Mutations in a nanobody modelled against acetylglutamate kinase

The starting design is a 122-residue nanobody that sits against a mostly helical, acidic surface of acetylglutamate kinase from Actinomycetota. All structures and binding effects described here are computed, and none has been measured.

Target sequence: MIVIKYGGNALPNVDSNDPVLEAIADAFLDGEQIVLVHGGGPQIDKALEEKNLVSEKIAGYRVTDSQVFEVVQSVLSGTVLRSIVNYLIGSEVNAVGLSAADGGLIRAEKFKPVVDGKQVDIGFVGQVAEVNPMILESLITEGYLPVISPVATDADGVGFNINADLVAGAIGGALRADCVIFLTDVDGIYRNWPDETSHIDEITIDELKQIAPSFSEGMIPKVAAAINAIDSGAFAVRITNGTDLAAVLDALDDQGGTLVSA

Starting nanobody: QVQLVESGGGLVQAGGSLRLSCAASGLTIKSFPLGWFRQAPGKEREFVAAISRGGNTIYADSVKGRFTISRDNSKNTQYLQMNSLKPEDTAVYYCAAARRLSRSGLLNAAYWGQGTQVTVSS

This is the structural model for those sequences.
Amino acid sequence: MIVIKYGGNALPNVDSNDPVLEAIADAFLDGEQIVLVHGGGPQIDKALEEKNLVSEKIAGYRVTDSQVFEVVQSVLSGTVLRSIVNYLIGSEVNAVGLSAADGGLIRAEKFKPVVDGKQVDIGFVGQVAEVNPMILESLITEGYLPVISPVATDADGVGFNINADLVAGAIGGALRADCVIFLTDVDGIYRNWPDETSHIDEITIDELKQIAPSFSEGMIPKVAAAINAIDSGAFAVRITNGTDLAAVLDALDDQGGTLVSA
Amino acid sequence: QVQLVESGGGLVQAGGSLRLSCAASGLTIKSFPLGWFRQAPGKEREFVAAISRGGNTIYADSVKGRFTISRDNSKNTQYLQMNSLKPEDTAVYYCAAARRLSRSGLLNAAYWGQGTQVTVSS
């Protein structure tokens, strides 16, 4: 079974073919067990702009007050989730859309990053406190494709936006996924981005951890996501280019990109 | 009763062009990803080109920019336009209807054609 982090793509609709979702649908119909976790950064940015809401970023995180969070949740669990599910249903896939809160799948806790030695309050941004994969196991066993928005709640019922890569890794870990596939905007992990000859084809988790401090700023989040997924229990991570159909097809055939093995 | 029949193969000089056709009977191609593979003597069958149900295409690096795959669902036929042919393109070319699109491995092809010979002379 595989977990796919899907993001960075144009919003699917009936009038535009999404070659990546088509490939995922075909893999599912061919017998792959798949959980899909989506992002929505560009769609959130557009919705905030349309509402004239200004959101500050601190250390790469969107500061998310209650007004911003309402937009974030509506875009992720409404606009983006529904568009993906509708596309997959139209492709004859038994897709089921959930938030990460649904069925107690993920319990969130408030995330307070440390910037210049001090914790910073960035609002309704969370991290994964606990994963209960039983709802996903049930849906997978009954032949569904779960599609998960990266919004969850804490023990008090307070909603949080969680980084979609971390949600995919946590779910992949709890399900003991054979692979968590991150569909990104690059062909994998590079030791010296953007030097194409520095592309890493395969690496163990232990080697990746040893060289992790040497990566460029653009690679750090991808490396961190891979480490988190495997440390959570996934057997492997593959990072590849989600804007390149050939790369996505290779990933679905367990090839290409950067393979990080446990 | 399903048949895929290739046509349009033959002998051509280097730099020339050929258009291969693959007509299906007993099968409606609209529901299938389609592809072309080739096999030179003493070599393994290799991927050439594929086209999704929605019309998205992929190509082997060795043919990218020279070959164009297309489909005409109304004629139940797929095509491979081969331009700027090289002696290295000499092979038997097979069309396929697959369960899913794949570049790097054997298709889980439900159906294969019998092949058509393409020979490119220097």

Residues are numbered sequentially along each chain, without an antibody scheme. In the nanobody's CDR2, Ser52, Gly54 and Asn56 hydrogen-bond to target Glu22, and Arg53 forms a salt bridge with target Asp26. In CDR3, Arg100 pairs with target Asp30 and Asp253, and Arg103 with target Asp250. The nanobody's Ile58 and Leu101 rest on target Leu245 and Leu249, respectively. Each trial mutates the best nanobody so far, called the parent, and is compared with it.

Trial 1 combines Gly54→Asp in CDR2 with Leu101→Phe and Leu107→Arg in CDR3. Gly54 bonds through its backbone to target Glu22, Leu101 touches target Leu249, and Leu107 has no lasting contact. The variant is predicted to bind much more tightly and becomes the parent. Phe101 spans target Leu245 and Leu249 and makes a backbone hydrogen bond to target Asp26, while Arg107 forms a salt bridge with target Asp253. Asp54 adds a backbone bond to target Asn17 but puts negative charge beside Glu22. Better hydrophobic coverage and the new charge pair plausibly outweigh that repulsion, although no mutation is isolated.

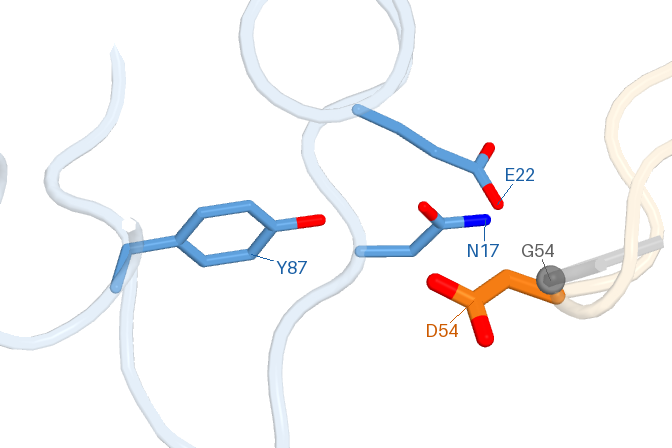
Gly54→Asp near target Asn17, Glu22 and Tyr87, with the old side chain in gray, the new in orange and target residues in blue. Here and below, any dashes link polar atoms that lie close in one sampled model; the discussion ignores those that don't recur across predictions.

Trial 2 makes Phe101→Leu and Arg103→Lys. Phe101 covers the two target leucines, and Arg103 pairs with target Asp250, bonds to the backbone of Ala246 and lies against Leu249 and Asp253. The result is far inferior by the score, and no reliable binding arrangement emerges. Leucine offers less surface than phenylalanine, and lysine lacks arginine's broad hydrogen-bonding group, so either could be responsible.

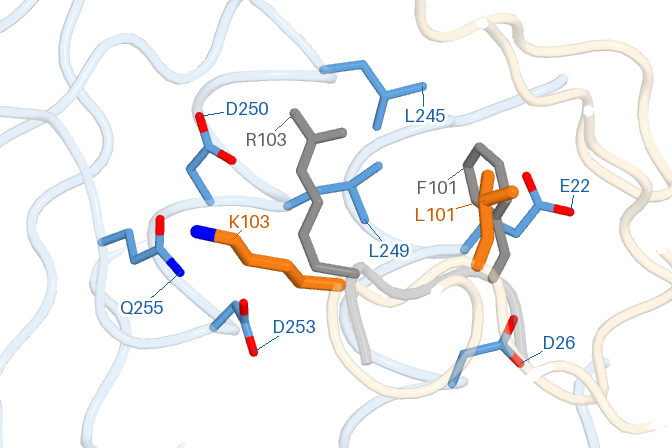
Phe101→Leu and Arg103→Lys laid onto the parent's pose, near target Leu245, Leu249, Asp250 and Asp253.

Trial 3 tests Phe101→His alone, replacing the ring on target Leu245 and Leu249. This is expected to hurt greatly, and the complex cannot be modelled with confidence. A smaller, polar ring probably suits the hydrophobic patch poorly.

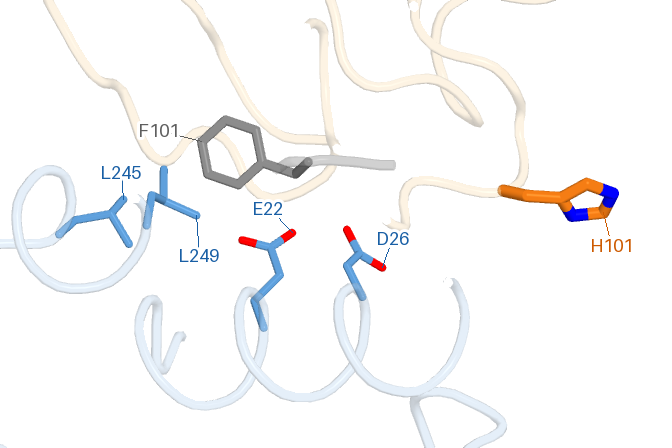
Phe101→His laid onto the parent's pose, near target Asp26, Leu245 and Leu249.

Trial 4 pairs Asp54→Thr with Phe101→Trp, changing the acid beside target Glu22 and the ring on the leucines. Predicted binding is about the same, so the parent stays. Thr54 removes the repulsion and adds side-chain hydrogen bonds to target Asn17 and Glu22. Trp101 keeps target Leu249 but trades Leu245 for Ala23 and Asp26. Nearby, the nanobody's Ser104 gains bonds to target Asp253, while its Arg100 and Arg103 lose some contacts. Gains and losses may cancel.

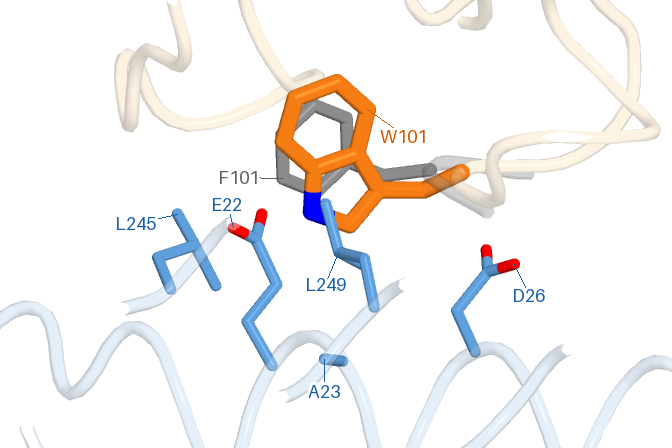
Phe101→Trp near target Ala23, Asp26, Leu245 and Leu249.

Trial 5 introduces Arg100→Phe in CDR3, where the arginine now lies against target Asp26, Leu29 and Asp30. The mutation is expected to help and is carried forward. Phe100 touches the same residues. Since the arginine in this parent supplies packing without a salt bridge, a rigid, hydrophobic ring may do that job better, especially against Leu29.

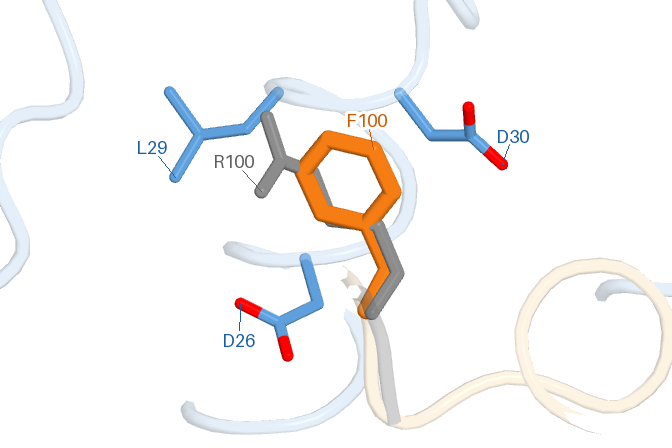
Arg100→Phe near target Asp26, Leu29 and Asp30.

Trial 6 makes Gly55→Asn at a CDR2 position with no persistent target contact. The score is essentially unchanged, and the mutation is not kept. Asn55 also stays clear of the target, which likely explains the indifference.

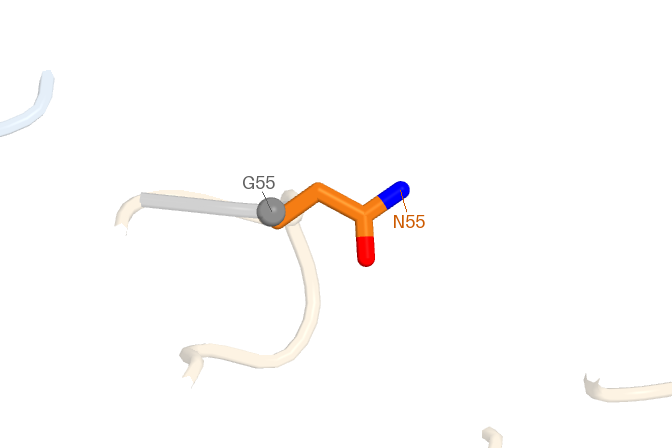
Gly55→Asn, with no target residue close enough to draw.

Trial 7 tries Thr57→Phe, at a CDR2 residue that only grazes target Leu245. No appreciable change in binding is predicted, and Thr57 remains. The ring makes similarly marginal contact, so its bulk apparently adds little to the interface.

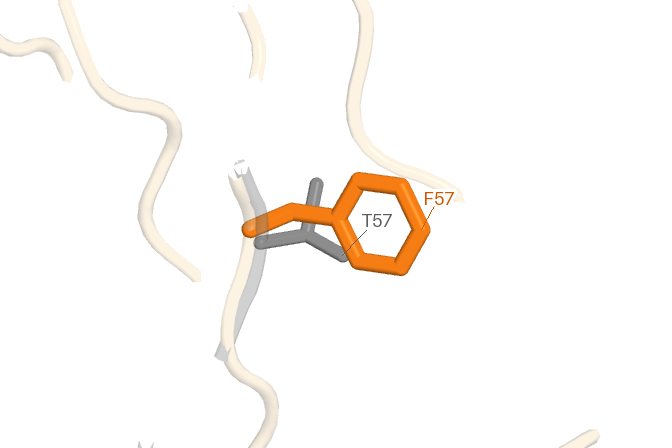
Thr57→Phe, with no target residue within drawing range.

Trial 8 combines Pro33→Ile in CDR1 with Arg103→Gly. Pro33 just brushes target Asp26, whereas Arg103 holds the salt bridge to target Asp250. The variant is predicted to bind far more weakly, has no dependable pose and is dropped. Losing the entire arginine side chain is a plausible cause, but replacing the proline could also reshape CDR1.

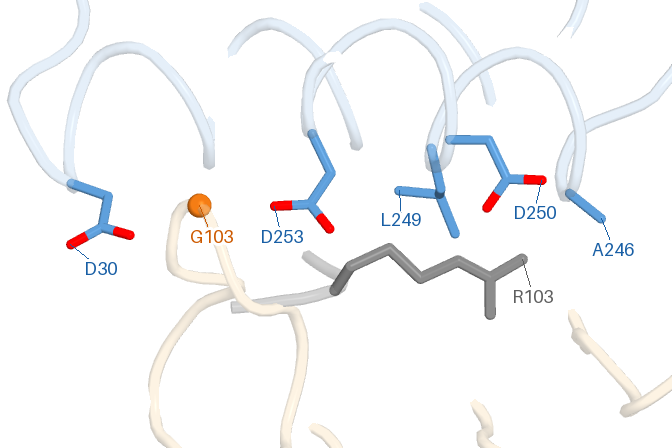
Arg103→Gly laid onto the parent's pose, near target Ala246, Leu249, Asp250 and Asp253.

Trial 9 makes Asp54→Asn and Ile58→Val in CDR2. Asp54 sits against the like-charged target Glu22, and Ile58 contacts target Leu245, Ala246 and Leu249. Superior by the score, this variant becomes the parent. Asn54 donates a side-chain hydrogen bond to Glu22, and its backbone bonds to both Glu22 and target Asn17. Val58 keeps Ala246 and Leu249 but releases Leu245. Relief of the repulsion is a reasonable explanation, though the valine may contribute, and removing the same charge in trial 4, alongside Trp101, brought no net gain.

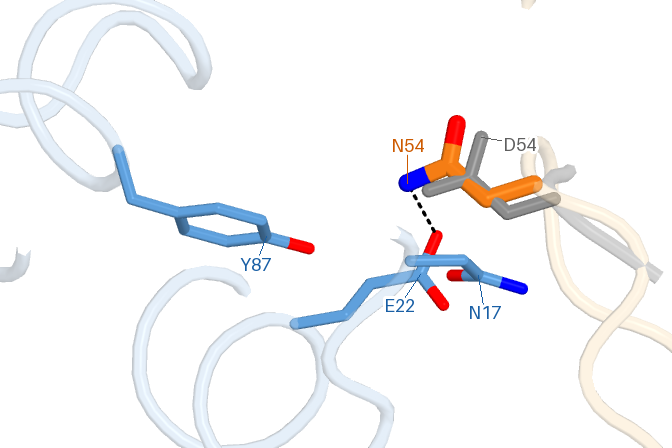
Asp54→Asn near target Asn17, Glu22 and Tyr87.

Trial 10 brings together Thr57→Pro, Phe100→Tyr and Arg107→Val. Thr57 is at the fringe of target Leu245, Phe100 lies on target Asp26, Leu29 and Asp30, and Arg107 pairs with target Asp253. The combination is expected to hurt badly, and its placement on the target is uncertain. Valine cannot form the salt bridge, proline may distort CDR2, and tyrosine adds a hydroxyl to accommodate. These effects cannot be separated.

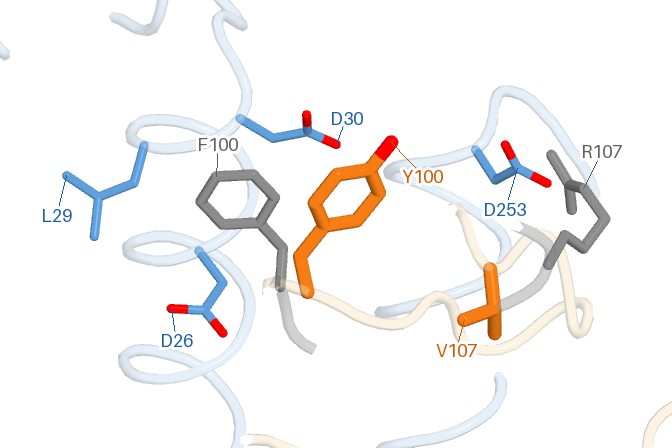
Phe100→Tyr and Arg107→Val laid onto the parent's pose, near target Asp26, Leu29, Asp30 and Asp253.

Trial 11 tests Ser52→Arg with Val58→Met. Ser52 hydrogen-bonds to target Glu22, and Val58 rests on target Ala246 and Leu249. Much weaker binding is predicted, without a trustworthy model of the complex, so the parent stands. Both replacements are longer and may crowd the interface.

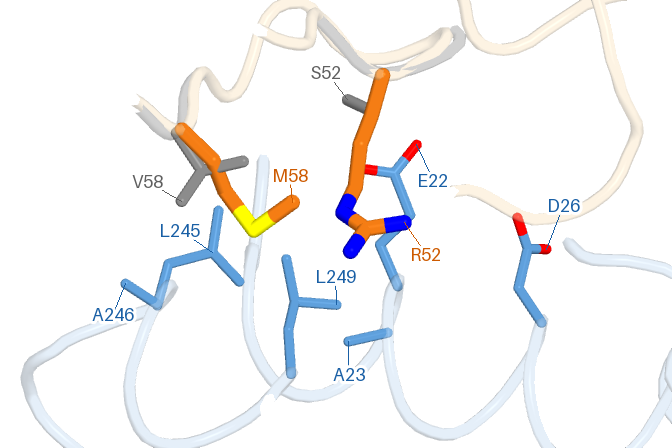
Ser52→Arg and Val58→Met laid onto the parent's pose, near target Glu22, Ala246 and Leu249.

Trial 12 makes Arg53→Glu and Val58→Trp, altering the salt-bridge partner of target Asp26 and the small residue on target Ala246 and Leu249. By the score this pair is greatly inferior, and it yields no convincing pose. Glutamate would turn attraction into repulsion, and tryptophan may not fit. Either could account for the loss.

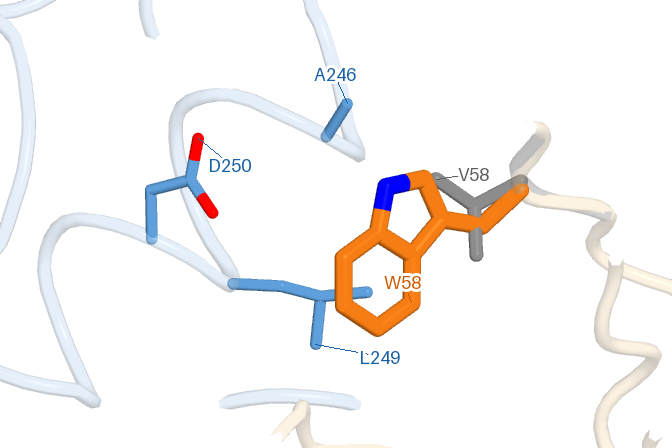
Val58→Trp laid onto the parent's pose, near target Ala246, Leu249 and Asp250.

Trial 13 introduces Asn56→Arg in CDR2, where the asparagine hydrogen-bonds to target Asn17 and Glu22 and touches Pro19. The variant is predicted to bind much more weakly, with its position unresolved. Although arginine complements Glu22 in charge, it is probably too long to reproduce the compact amide's bonds.

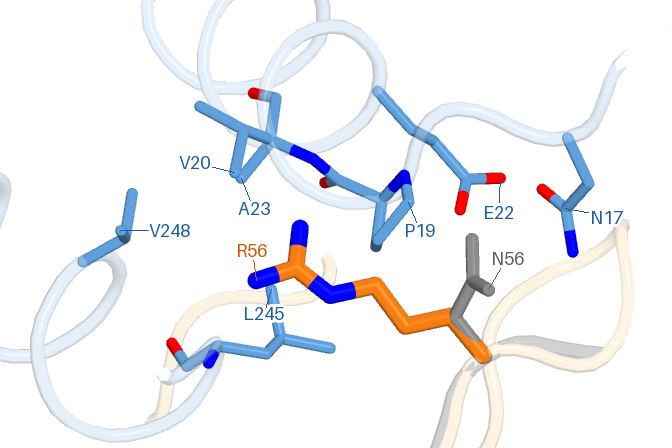
Asn56→Arg laid onto the parent's pose, near target Asn17, Pro19, Glu22 and Leu245.

Trial 14 tests Ser52→Arg alone, again replacing a hydroxyl bonded to target Glu22. The mutation is expected to hurt severely, and no credible complex results. The likely reason is a lack of room for arginine. This mutation is enough to explain trial 11, leaving the effect of Met58 unknown.

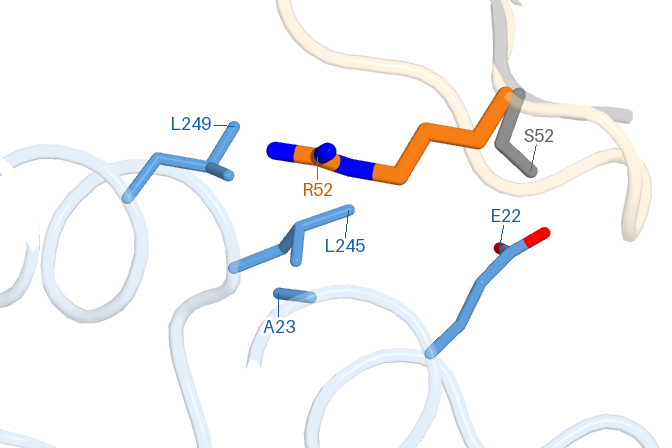
Ser52→Arg laid onto the parent's pose, near target Glu22, Ala23, Leu245 and Leu249.

The best design overall comes from trial 9 and carries Gly54→Asn, Ile58→Val, Arg100→Phe, Leu101→Phe and Leu107→Arg. It is predicted to bind far more tightly than the starting design, through a confidently modelled interface.

Final nanobody: QVQLVESGGGLVQAGGSLRLSCAASGLTIKSFPLGWFRQAPGKEREFVAAISRNGNTVYADSVKGRFTISRDNSKNTQYLQMNSLKPEDTAVYYCAAARFFSRSGLRNAAYWGQGTQVTVSS

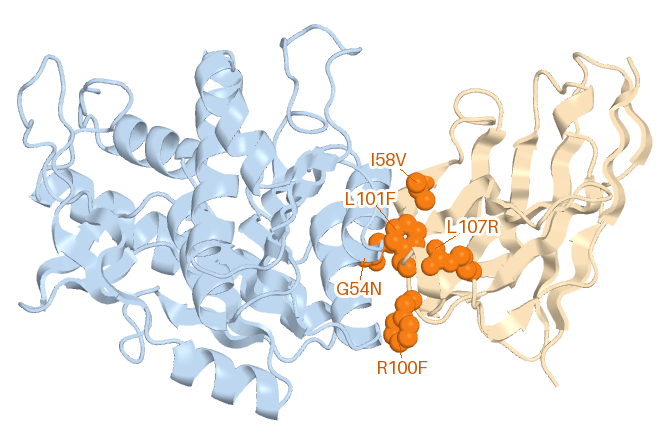
The final complex, with the target in pale blue, the nanobody in pale orange and side chains that differ from the start as orange spheres.

For this target, the predictions favor compact, neutral hydrogen-bonding residues around its Asn17 and Glu22, supplied by nanobody Ser52, Asn54 and Asn56. They favor hydrophobic packing by nanobody Phe101 on target Leu245 and Leu249, Phe100 beside target Leu29, and a modest aliphatic residue at position 58. The best design also places Arg53, Arg103 and Arg107 opposite target Asp26, Asp250 and Asp253, respectively, though none of these arginines was tested alone. Nanobody positions 55 and 57 offer little with the residues tried. The clearest things to avoid are histidine at nanobody position 101 and arginine at 52 or 56: even on this acidic surface, positive charge appears useful only where the side chain fits.